# A nanobody on the helical face of ribosomal protein uL22

The surface this nanobody covers is built almost entirely from helices, with hydrophobic side chains and an exposed tyrosine set among asparagines. It belongs to the large ribosomal subunit protein uL22 of Mycoplasma mobile.

Target sequence: MESRATVKVQRISARKARLVADLIRYKSANDALSILYNTNKKASALFIKLLNSAVANAINNHGMNNEKLVVEKVLVNEGPTLKRFQPRSQGRAYSIFKRTSHLEIVLKEK

Starting nanobody: QVQLVESGGGLVQAEGSLRLSCLVSGDTFGDALIGWYRQAPGKQREFVARIFGEYMIKYADSVRGRFTISKDNSKKTLYLQMGSLQPEDTAVYYCRLLNFGVYWGQGTQVTVSS

Predicted structure:
């Protein structure tokens, strides 16, 4: 039995998110949390919130034991590129493109 | 701005019990990693217990089975129920909150006499 949590269109590149995802894959939920708090990266904060959601889903929706939870999968998929305008004093703005990612954590009971 | 105020410390005999409280002011209590550390005189501050959300709890090995961490989100209060206290548990106990910054309380003294 698995528990999932997904967030979409997070303002982080897939490459940067995958670096953090690799640190927590296959760890217990508690070890993953410790790793994320000791990793001072933007993606770490996003994964902390996502991990909390996945743990809550496991307990509330699947009746899993939080002490047995393991990070089975950490999925990072590219999302849409967002357009942002940079103001300039010349009366024209130009576009800046911000990459996004879809993030998912899958927990299982071991 | 986050402020942490510990209370509940005091003098207790060995095998006794105490409950510490940490009142948190600020808007981020429910989403923070919050816990207890302690420091005996002349020693480094050491981890005791922490909680994140409702379910993710960790204890130091030296206190597992004797101490229980909990929180009440409506009162914005973190608790530490300490049982089977021994003289080596004597220390100043600090509440610590982590939420994109590290916040410490002023500490509360726990003294366990033999």
């Amino acid at each position: 039995m698995e528990s999932r949590a997904t967030v979409k269109v997070q303002r982080i590149s897939a490459r940067k998110a995958r670096l953090v995802a690799d640190l927590i894959r296959y760890k217990s939920a508690n070890d993953a949390l410790s790793i994320l708090y000791n990793t001072n990266k933007k993606a770490s904060a996003l994964f902390i919130k996502l991990l909390n959601s996945a743990v809550a889903n496991a307990i509330n929706n699947h009746g899993m034991n939080n002490e047995k939870l393991v990070v089975e999968k950490v999925l990072v998929n590219e999302g849409p590129t967002l357009k942002r305008f940079q103001p300039r004093s010349q009366g024209r703005a130009y576009s800046i493109f911000k990459r996004t990612s879809h993030l998912e954590i899958v927990l299982k009971e071991k | 701005q986050v402020q942490l105020v510990e209370s509940g410390g005091g003098l207790v005999q060995a095998e006794g019990s105490l409950r510490l409280s940490c009142l948190v002011s600020g808007d981020t209590f429910g989403d923070a990693l919050i816990g207890w550390y302690r420091q005996a005189p002349g020693k480094q501050r050491e981890f005791v217990a922490r909680i994140f959300g409702e379910y993710m709890i960790k204890y130091a090995d030296s206190v597992r089975g004797r101490f229980t961490i909990s929180k009440d989100n409506s009162k914005k209060t973190l608790y530490l129920q300490m049982g089977s206290l021994q003289p080596e548990d004597t220390a100043v106990y600090y509440c610590r909150l982590l939420n994109f910054g590290v916040y410490w309380g002023q500490g509360t003294q726990v003294t366990v006499s033999s």

Every structure and outcome here is a computed prediction, with no experimental check. Numbering runs sequentially along each chain and follows no antibody scheme.

At the start, the binder's CDR2 loop lays Phe52, Tyr55 and Met56 against the helices. Its Leu33 in CDR1 and Leu98 in CDR3 both meet target Tyr37. Each candidate makes replacements in the current lead, meaning the best binder so far.

## The CDR2 face

Problem: Would Arg50Gln + Phe52Tyr + Lys58Tyr be expected to bind any differently from the starting design?

Solution: Yes, far more strongly in the prediction, and it becomes the current lead. Position 50 trades a hydrogen bond to target Ser34 for one to Asn30. The ring at 52 keeps target Ile48 and Asn52 and exchanges Leu33 for Tyr37. Where lysine only grazed the target, Tyr58 rests against its Ala29, Asn30 and Asn66, hydrogen bonding to the last.

The pose also shifts: binder Met56 reaches target Asn52, binder Ile57 gains a backbone hydrogen bond to target Asn66, and framework Arg64 meets target Glu67. The broader packing plausibly helps, but no single replacement can take the credit.

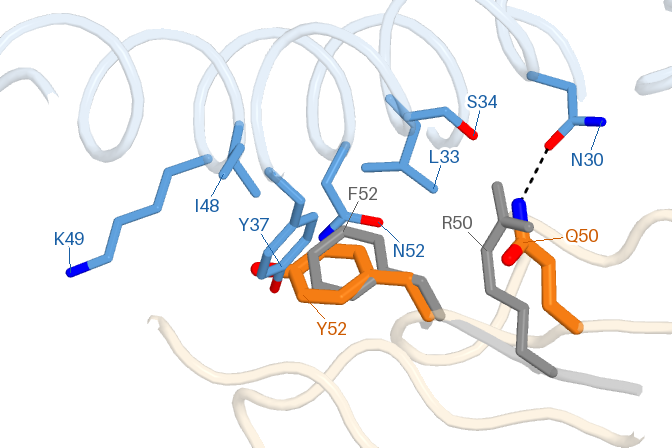
Phe52Tyr and Arg50Gln near target Asn30, Ser34, Tyr37 and Ile48, with old side chains gray, new ones orange and target residues blue. Throughout, dashed lines are the polar contacts of just the one model drawn; the text counts only contacts that most of the models share.

Problem: Does Tyr55Met + Ile57His improve predicted binding, or is it a liability?

Solution: It's a serious liability. In the current lead, Tyr55 lies across target Ala56, Ile59 and Asn60 and hydrogen bonds to Asn60, while both replaced residues make backbone hydrogen bonds to target Asn66. The candidate has no reliable pose, so its contacts cannot tell us which replacement hurts.

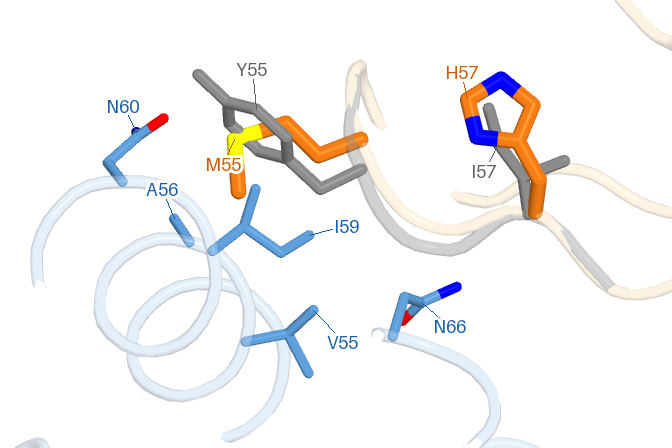
Tyr55Met + Ile57His overlaid on the earlier pose, beside target Ala56, Ile59, Asn60 and Asn66.

Problem: Is Tyr58Phe predicted to strengthen or weaken binding?

Solution: It is predicted to weaken it greatly. The ring still meets target Ala29 and Asn30, but its packing and hydrogen bond with Asn66 disappear, and binder Arg64 loses target Glu67. Only a hydroxyl has been removed, which suggests that this group secures the surrounding contacts.

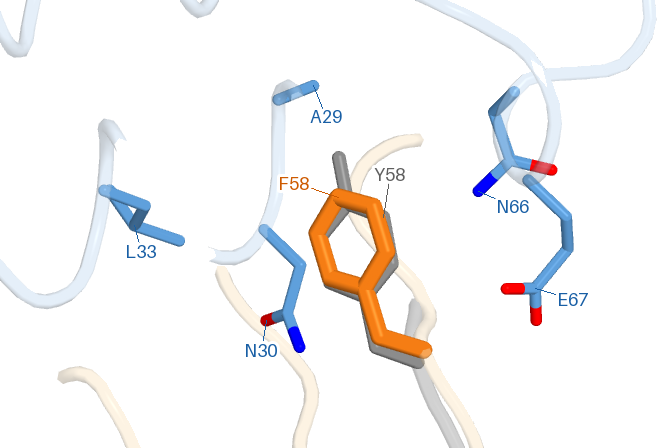
Tyr58Phe with target Ala29, Asn30, Asn66 and Glu67.

Problem: What is the predicted binding consequence of Leu33Ile + Tyr55Phe + Tyr59Phe?

Solution: Decline, and a large one. Beforehand, binder Leu33 sits against target Leu33 and Tyr37, binder Tyr55 bonds to target Asn60, and binder Tyr59 just brushes target Glu67. Afterwards, no dependable pose emerges. Losing the hydroxyl at 55 or moving the branch point at 33 could each contribute.

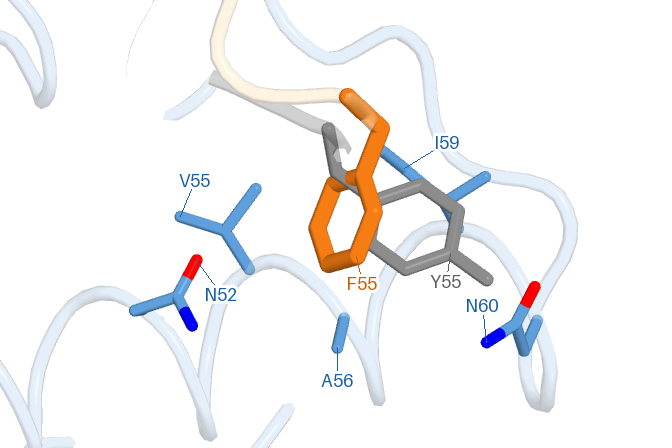
Tyr55Phe placed on the earlier pose, near target Ala56, Ile59 and Asn60.

Problem: Would Tyr55Pro be expected to bind any differently from the current lead?

Solution: Yes, predicted binding is far weaker, and the binder cannot be placed with confidence. Proline has neither the reach to cover target Ala56 and Ile59 nor a polar side chain for Asn60. It may also distort the backbone that bonds to target Asn66.

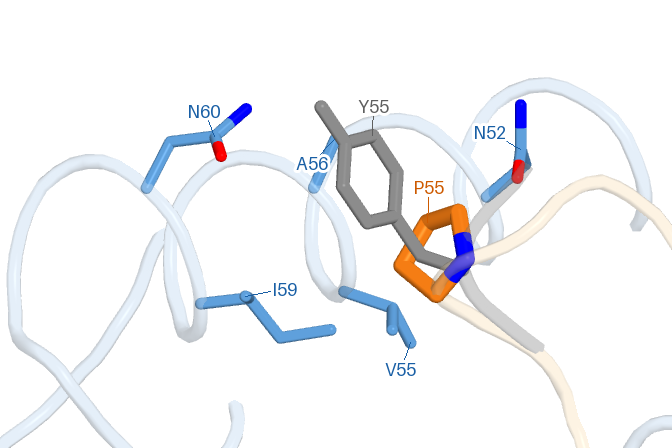
Tyr55Pro overlaid on the earlier pose, with target Ala56, Ile59 and Asn60.

Problem: Does Leu33Ile + Met56Leu + Phe100His help modelled binding, or is it a liability?

Solution: It's a major liability, leaving the pose uncertain. In the current lead, Met56 nestles among target Ala29, Leu33, Leu51, Asn52 and Val55, where a branched leucine may fit less well than flexible methionine. But the candidate also alters binder Leu33, beside target Tyr37, and binder Phe100, on target Ala45, so the cause stays open.

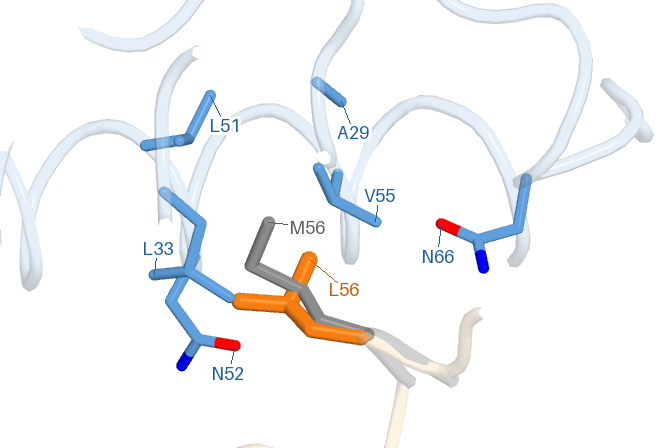
Met56Leu set on the earlier pose, among target Ala29, Leu33, Leu51 and Val55.

Problem: Is Tyr52Leu predicted to strengthen or weaken binding?

Solution: It is predicted to weaken it sharply. The tyrosine spans target Tyr37, Ile48 and Asn52, whereas leucine yields no trustworthy pose. Being hydrophobic is apparently not enough here, and the patch seems to need a broad, flat ring.

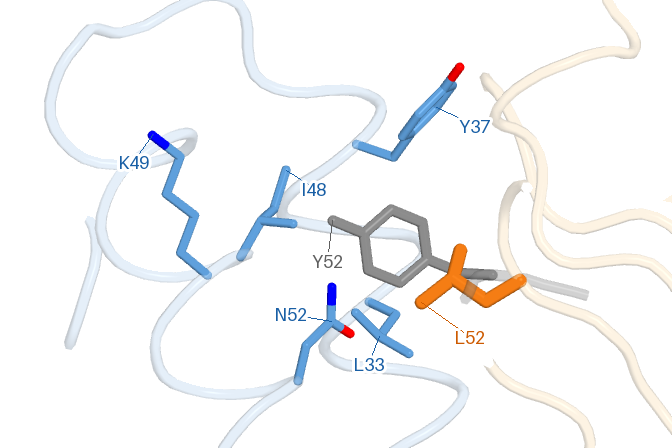
Tyr52Leu beside target Tyr37, Ile48 and Asn52.

## CDR1 and the CDR2 tyrosines

Problem: What verdict describes the effect of Ala32Gly on predicted binding?

Solution: Improvement, and this candidate becomes the current lead. The CDR1 residue only skims target Tyr37 before and after, so the contacts do not explain the gain. Glycine may allow the loop a backbone shape that alanine resists.

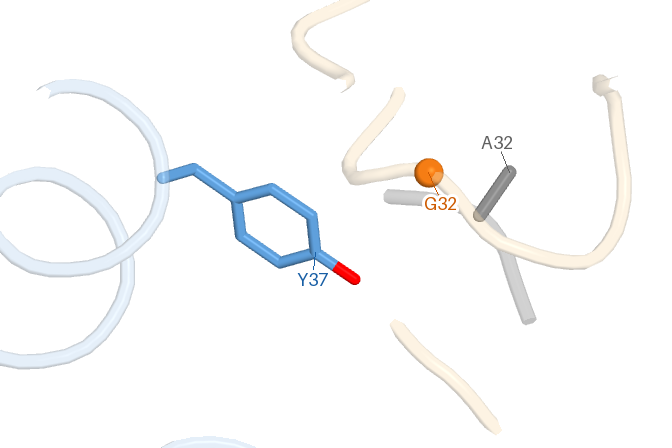
Ala32Gly next to target Tyr37.

Problem: With Gly32 in place, would Tyr58Phe be expected to bind any differently from the current lead?

Solution: Yes, it is predicted to bind more weakly. Phenylalanine stays against target Ala29, Asn30 and Asn66 but gives up the Glu67 contact and the hydrogen bond to Asn66. The hydroxyl appears useful in this background too.

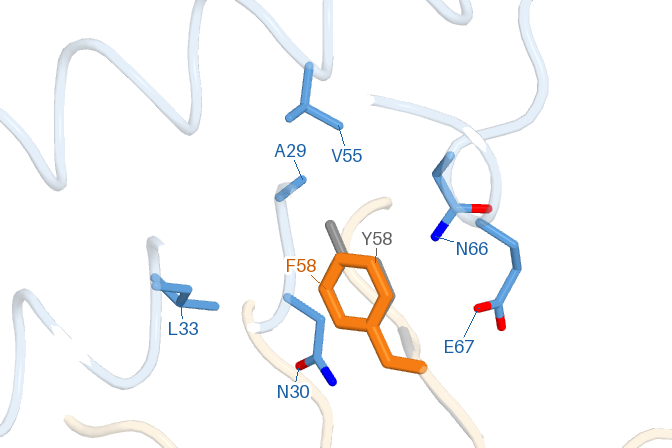
Tyr58Phe among target Ala29, Asn30, Asn66 and Glu67.

Problem: Does Tyr52Asn + Tyr55Trp + Ile57Val improve computed binding, or is it a liability?

Solution: It's a severe liability, and no convincing pose remains. Asparagine removes the ring that covers target Leu33, Tyr37, Ile48 and Asn52. Tryptophan brings extra bulk near target Ile59 and Asn60, and valine shortens a residue whose backbone bonds to target Asn66. Given the Tyr52Leu result, the missing ring is a reasonable suspect.

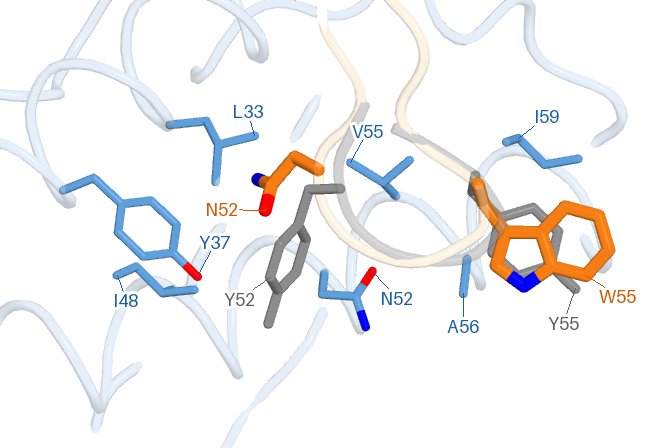
Tyr55Trp and Tyr52Asn overlaid on the earlier pose, with target Tyr37, Ile48, Asn52 and Ile59.

Problem: Is Leu33Tyr in the binder predicted to strengthen or weaken binding?

Solution: It is predicted to weaken it greatly. The leucine fits against the target's own Leu33 and Tyr37, while the tyrosine candidate has no reliable placement. A larger ring with a polar tip may crowd this hydrophobic spot.

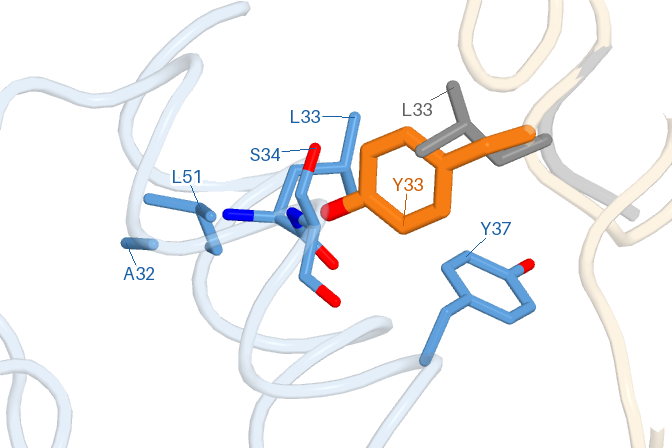
Binder Leu33Tyr placed on the earlier pose, facing target Leu33, Ser34 and Tyr37.

## CDR3 and the neighboring loops

Problem: What does Asp31Glu + Leu98Asn mean for predicted binding?

Solution: Improvement, and both replacements join the current lead. Binder position 31 keeps its backbone hydrogen bond to target Tyr37. In CDR3, Asn98 still leans on that tyrosine and adds a hydrogen bond to target Asn38, which a leucine side chain cannot make. The new bond is a plausible explanation, although neither replacement is tested alone.

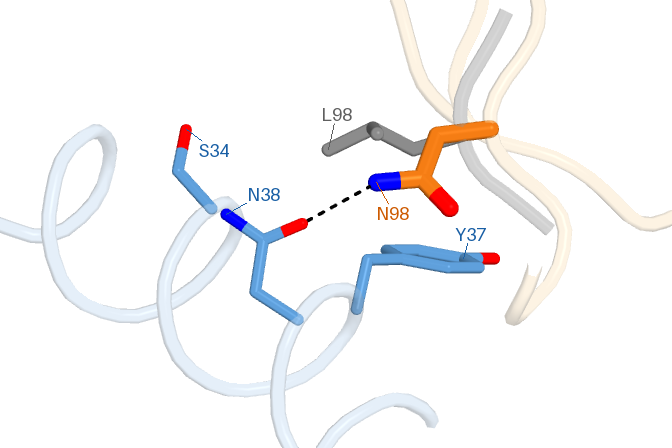
Leu98Asn with target Ser34, Tyr37 and Asn38.

Problem: Would Ile34Leu + Tyr52Phe + Lys in place of Tyr58 (Tyr58Lys) be expected to bind any differently from the current lead?

Solution: Yes, modelled binding is weaker. Binder position 34 makes no lasting contact either way, and Phe52 keeps the tyrosine's partners. Lys58 retains target Asn30 and forms a salt bridge with target Asp31, but abandons Ala29, Asn66 and Glu67.

Elsewhere, binder Ile57 gains a backbone hydrogen bond to target Asn30 as binder Gln50 loses its bond there. Packing also lapses between the two chains' Leu33 residues, and between binder Tyr55 and target Asn60. The contacts point toward position 58 without isolating it.

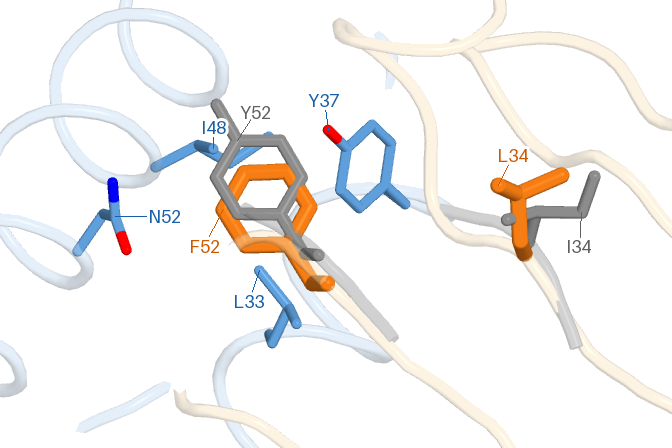
Tyr52Phe and Ile34Leu, with target Leu33, Tyr37, Ile48 and Asn52.

Problem: Does Tyr55Asn improve predicted binding, or is it a liability?

Solution: It's a major liability, with no dependable pose. Asparagine can form hydrogen bonds, but it is probably too short to cover target Ala56 and Ile59 and reach Asn60 as tyrosine does.

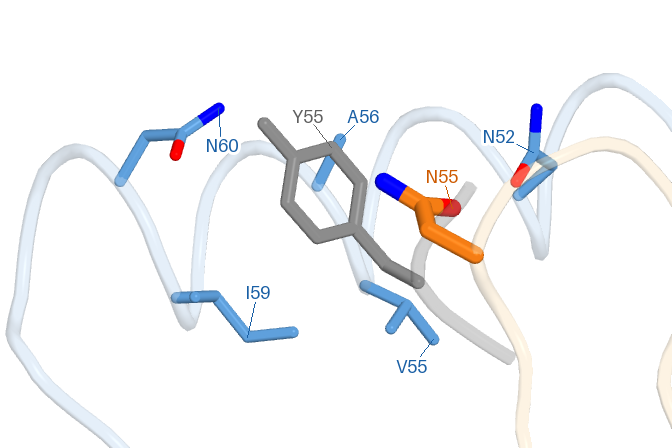
Tyr55Asn set on the earlier pose, near target Ala56, Ile59 and Asn60.

Problem: Is Thr28Leu + Gly30Ser + Ile34Leu predicted to strengthen or weaken binding?

Solution: Neither; predicted binding stays about the same, and the current lead is kept. None of these CDR1 positions holds a steady contact with the target before or after, which probably explains the tolerance.

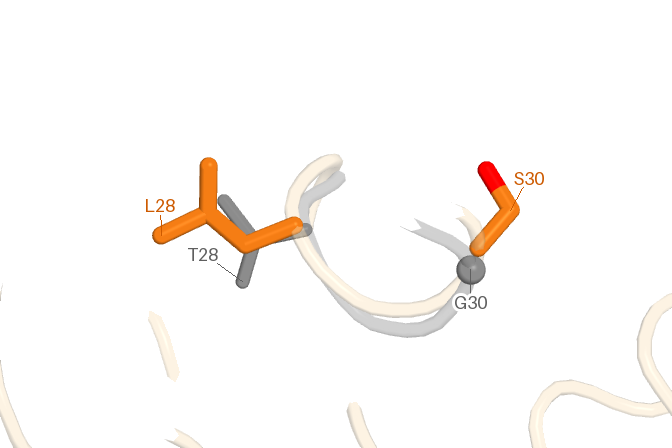
Thr28Leu and Gly30Ser, with no target residue close enough to draw.

Problem: What verdict sums up predicted binding after Gly32Ala + Asn98Leu + Asn99Ser?

Solution: Decline, and a steep one. Position 32 still grazes target Tyr37, and Leu98 stays against that ring but loses the bond to target Asn38. Ser99 gives up a faint contact with target Tyr37, and the unchanged binder Phe100 comes away from target Tyr37, Ser44 and Ala45. Together, the replacements may alter how CDR3 presents its ring.

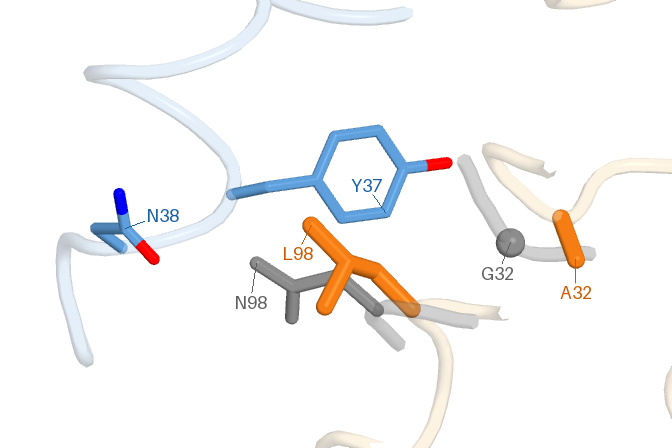
Asn98Leu and Gly32Ala beside target Tyr37 and Asn38.

## The aromatic contacts of CDR2 and CDR3

Problem: Would Tyr52Ser + Ile57Gln be expected to bind any differently from the current lead?

Solution: Yes, it is predicted to bind far more weakly, and in a different pose. Ser52 merely brushes target Asn52, where tyrosine also covered Leu33, Tyr37 and Ile48. Binder position 57 loses its backbone bond to target Asn66. This fits the need for a ring at 52, though Gln57 may share the blame.

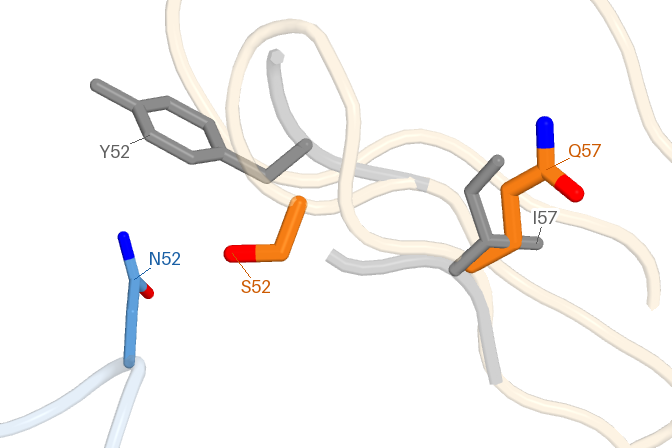
Tyr52Ser + Ile57Gln near target Asn52, with the old binder overlaid on the new pose.

Problem: Does Phe100Leu help modelled binding, or is it a liability?

Solution: It's a liability. In the current lead, this CDR3 ring lies against target Tyr37, Ser44, Ala45 and Ile48. Leucine keeps no steady contact, presumably because it is too small to span the patch.

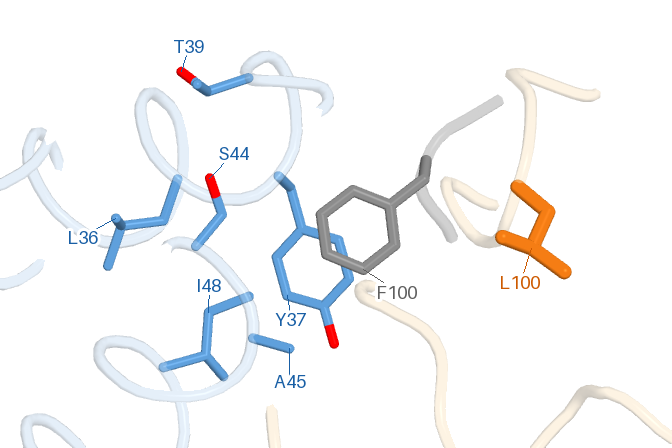
Phe100Leu with target Tyr37, Ser44, Ala45 and Ile48.

Problem: Is Tyr58Arg predicted to strengthen or weaken binding?

Solution: It is predicted to weaken it greatly. Arginine keeps target Asn30 and forms a salt bridge with target Asp31, but leaves Ala29, Asn66 and Glu67. Binder Gln50 loses its bond to target Asn30, and binder Met56 and Arg64 stop packing against target Asn52 and Glu67, respectively. As with lysine, a charge pair seems a poor trade for the tyrosine's contacts.

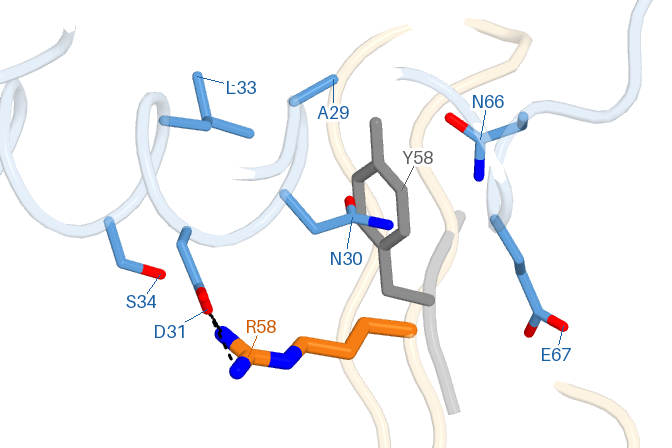
Tyr58Arg among target Ala29, Asn30, Asp31, Asn66 and Glu67.

## The whole interface

The best design carries Asp31Glu + Ala32Gly + Arg50Gln + Phe52Tyr + Lys58Tyr + Leu98Asn. It is predicted to bind far better than the start, with a confidently modelled interface.

Final nanobody: QVQLVESGGGLVQAEGSLRLSCLVSGDTFGEGLIGWYRQAPGKQREFVAQIYGEYMIYYADSVRGRFTISKDNSKKTLYLQMGSLQPEDTAVYYCRLNNFGVYWGQGTQVTVSS

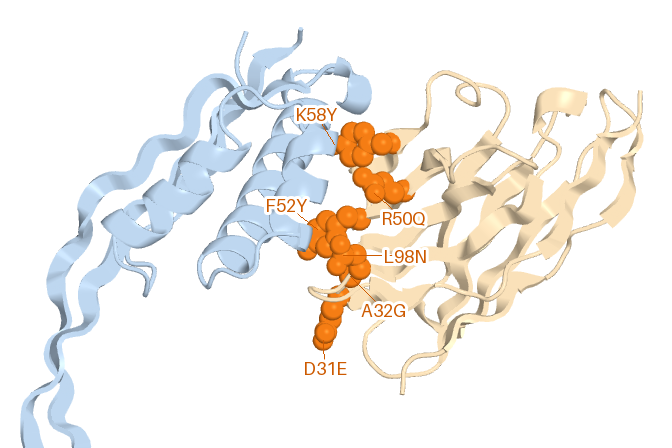
The final complex, with the target pale blue, the binder pale orange and side chains that differ from the start as orange spheres.

The predictions favor an aromatic CDR2. Binder position 52 wants a ring over target Leu33, Tyr37, Ile48 and Asn52. Position 55 wants tyrosine, covering target Ala56 and Ile59 and bonding to Asn60. Position 58 also wants tyrosine, with its hydroxyl available to target Asn66. Around these, the best design keeps Met56 in a mostly hydrophobic patch, bonds Gln50 to target Asn30 and Ser34, and pairs its Arg64 with target Glu67, though none of these is tested alone.

Near target Tyr37, the predictions favor a binder with leucine at 33, glycine at 32 and phenylalanine at 100. Asparagine at 98, introduced alongside Glu31, adds a polar link to target Asn38. Binder positions 28, 30 and 34 appear more forgiving. The changes to avoid are nonaromatic side chains at 52 or 55, a bulky ring at 33, a smaller leucine at 100, and either a lost hydroxyl or a positive charge at 58.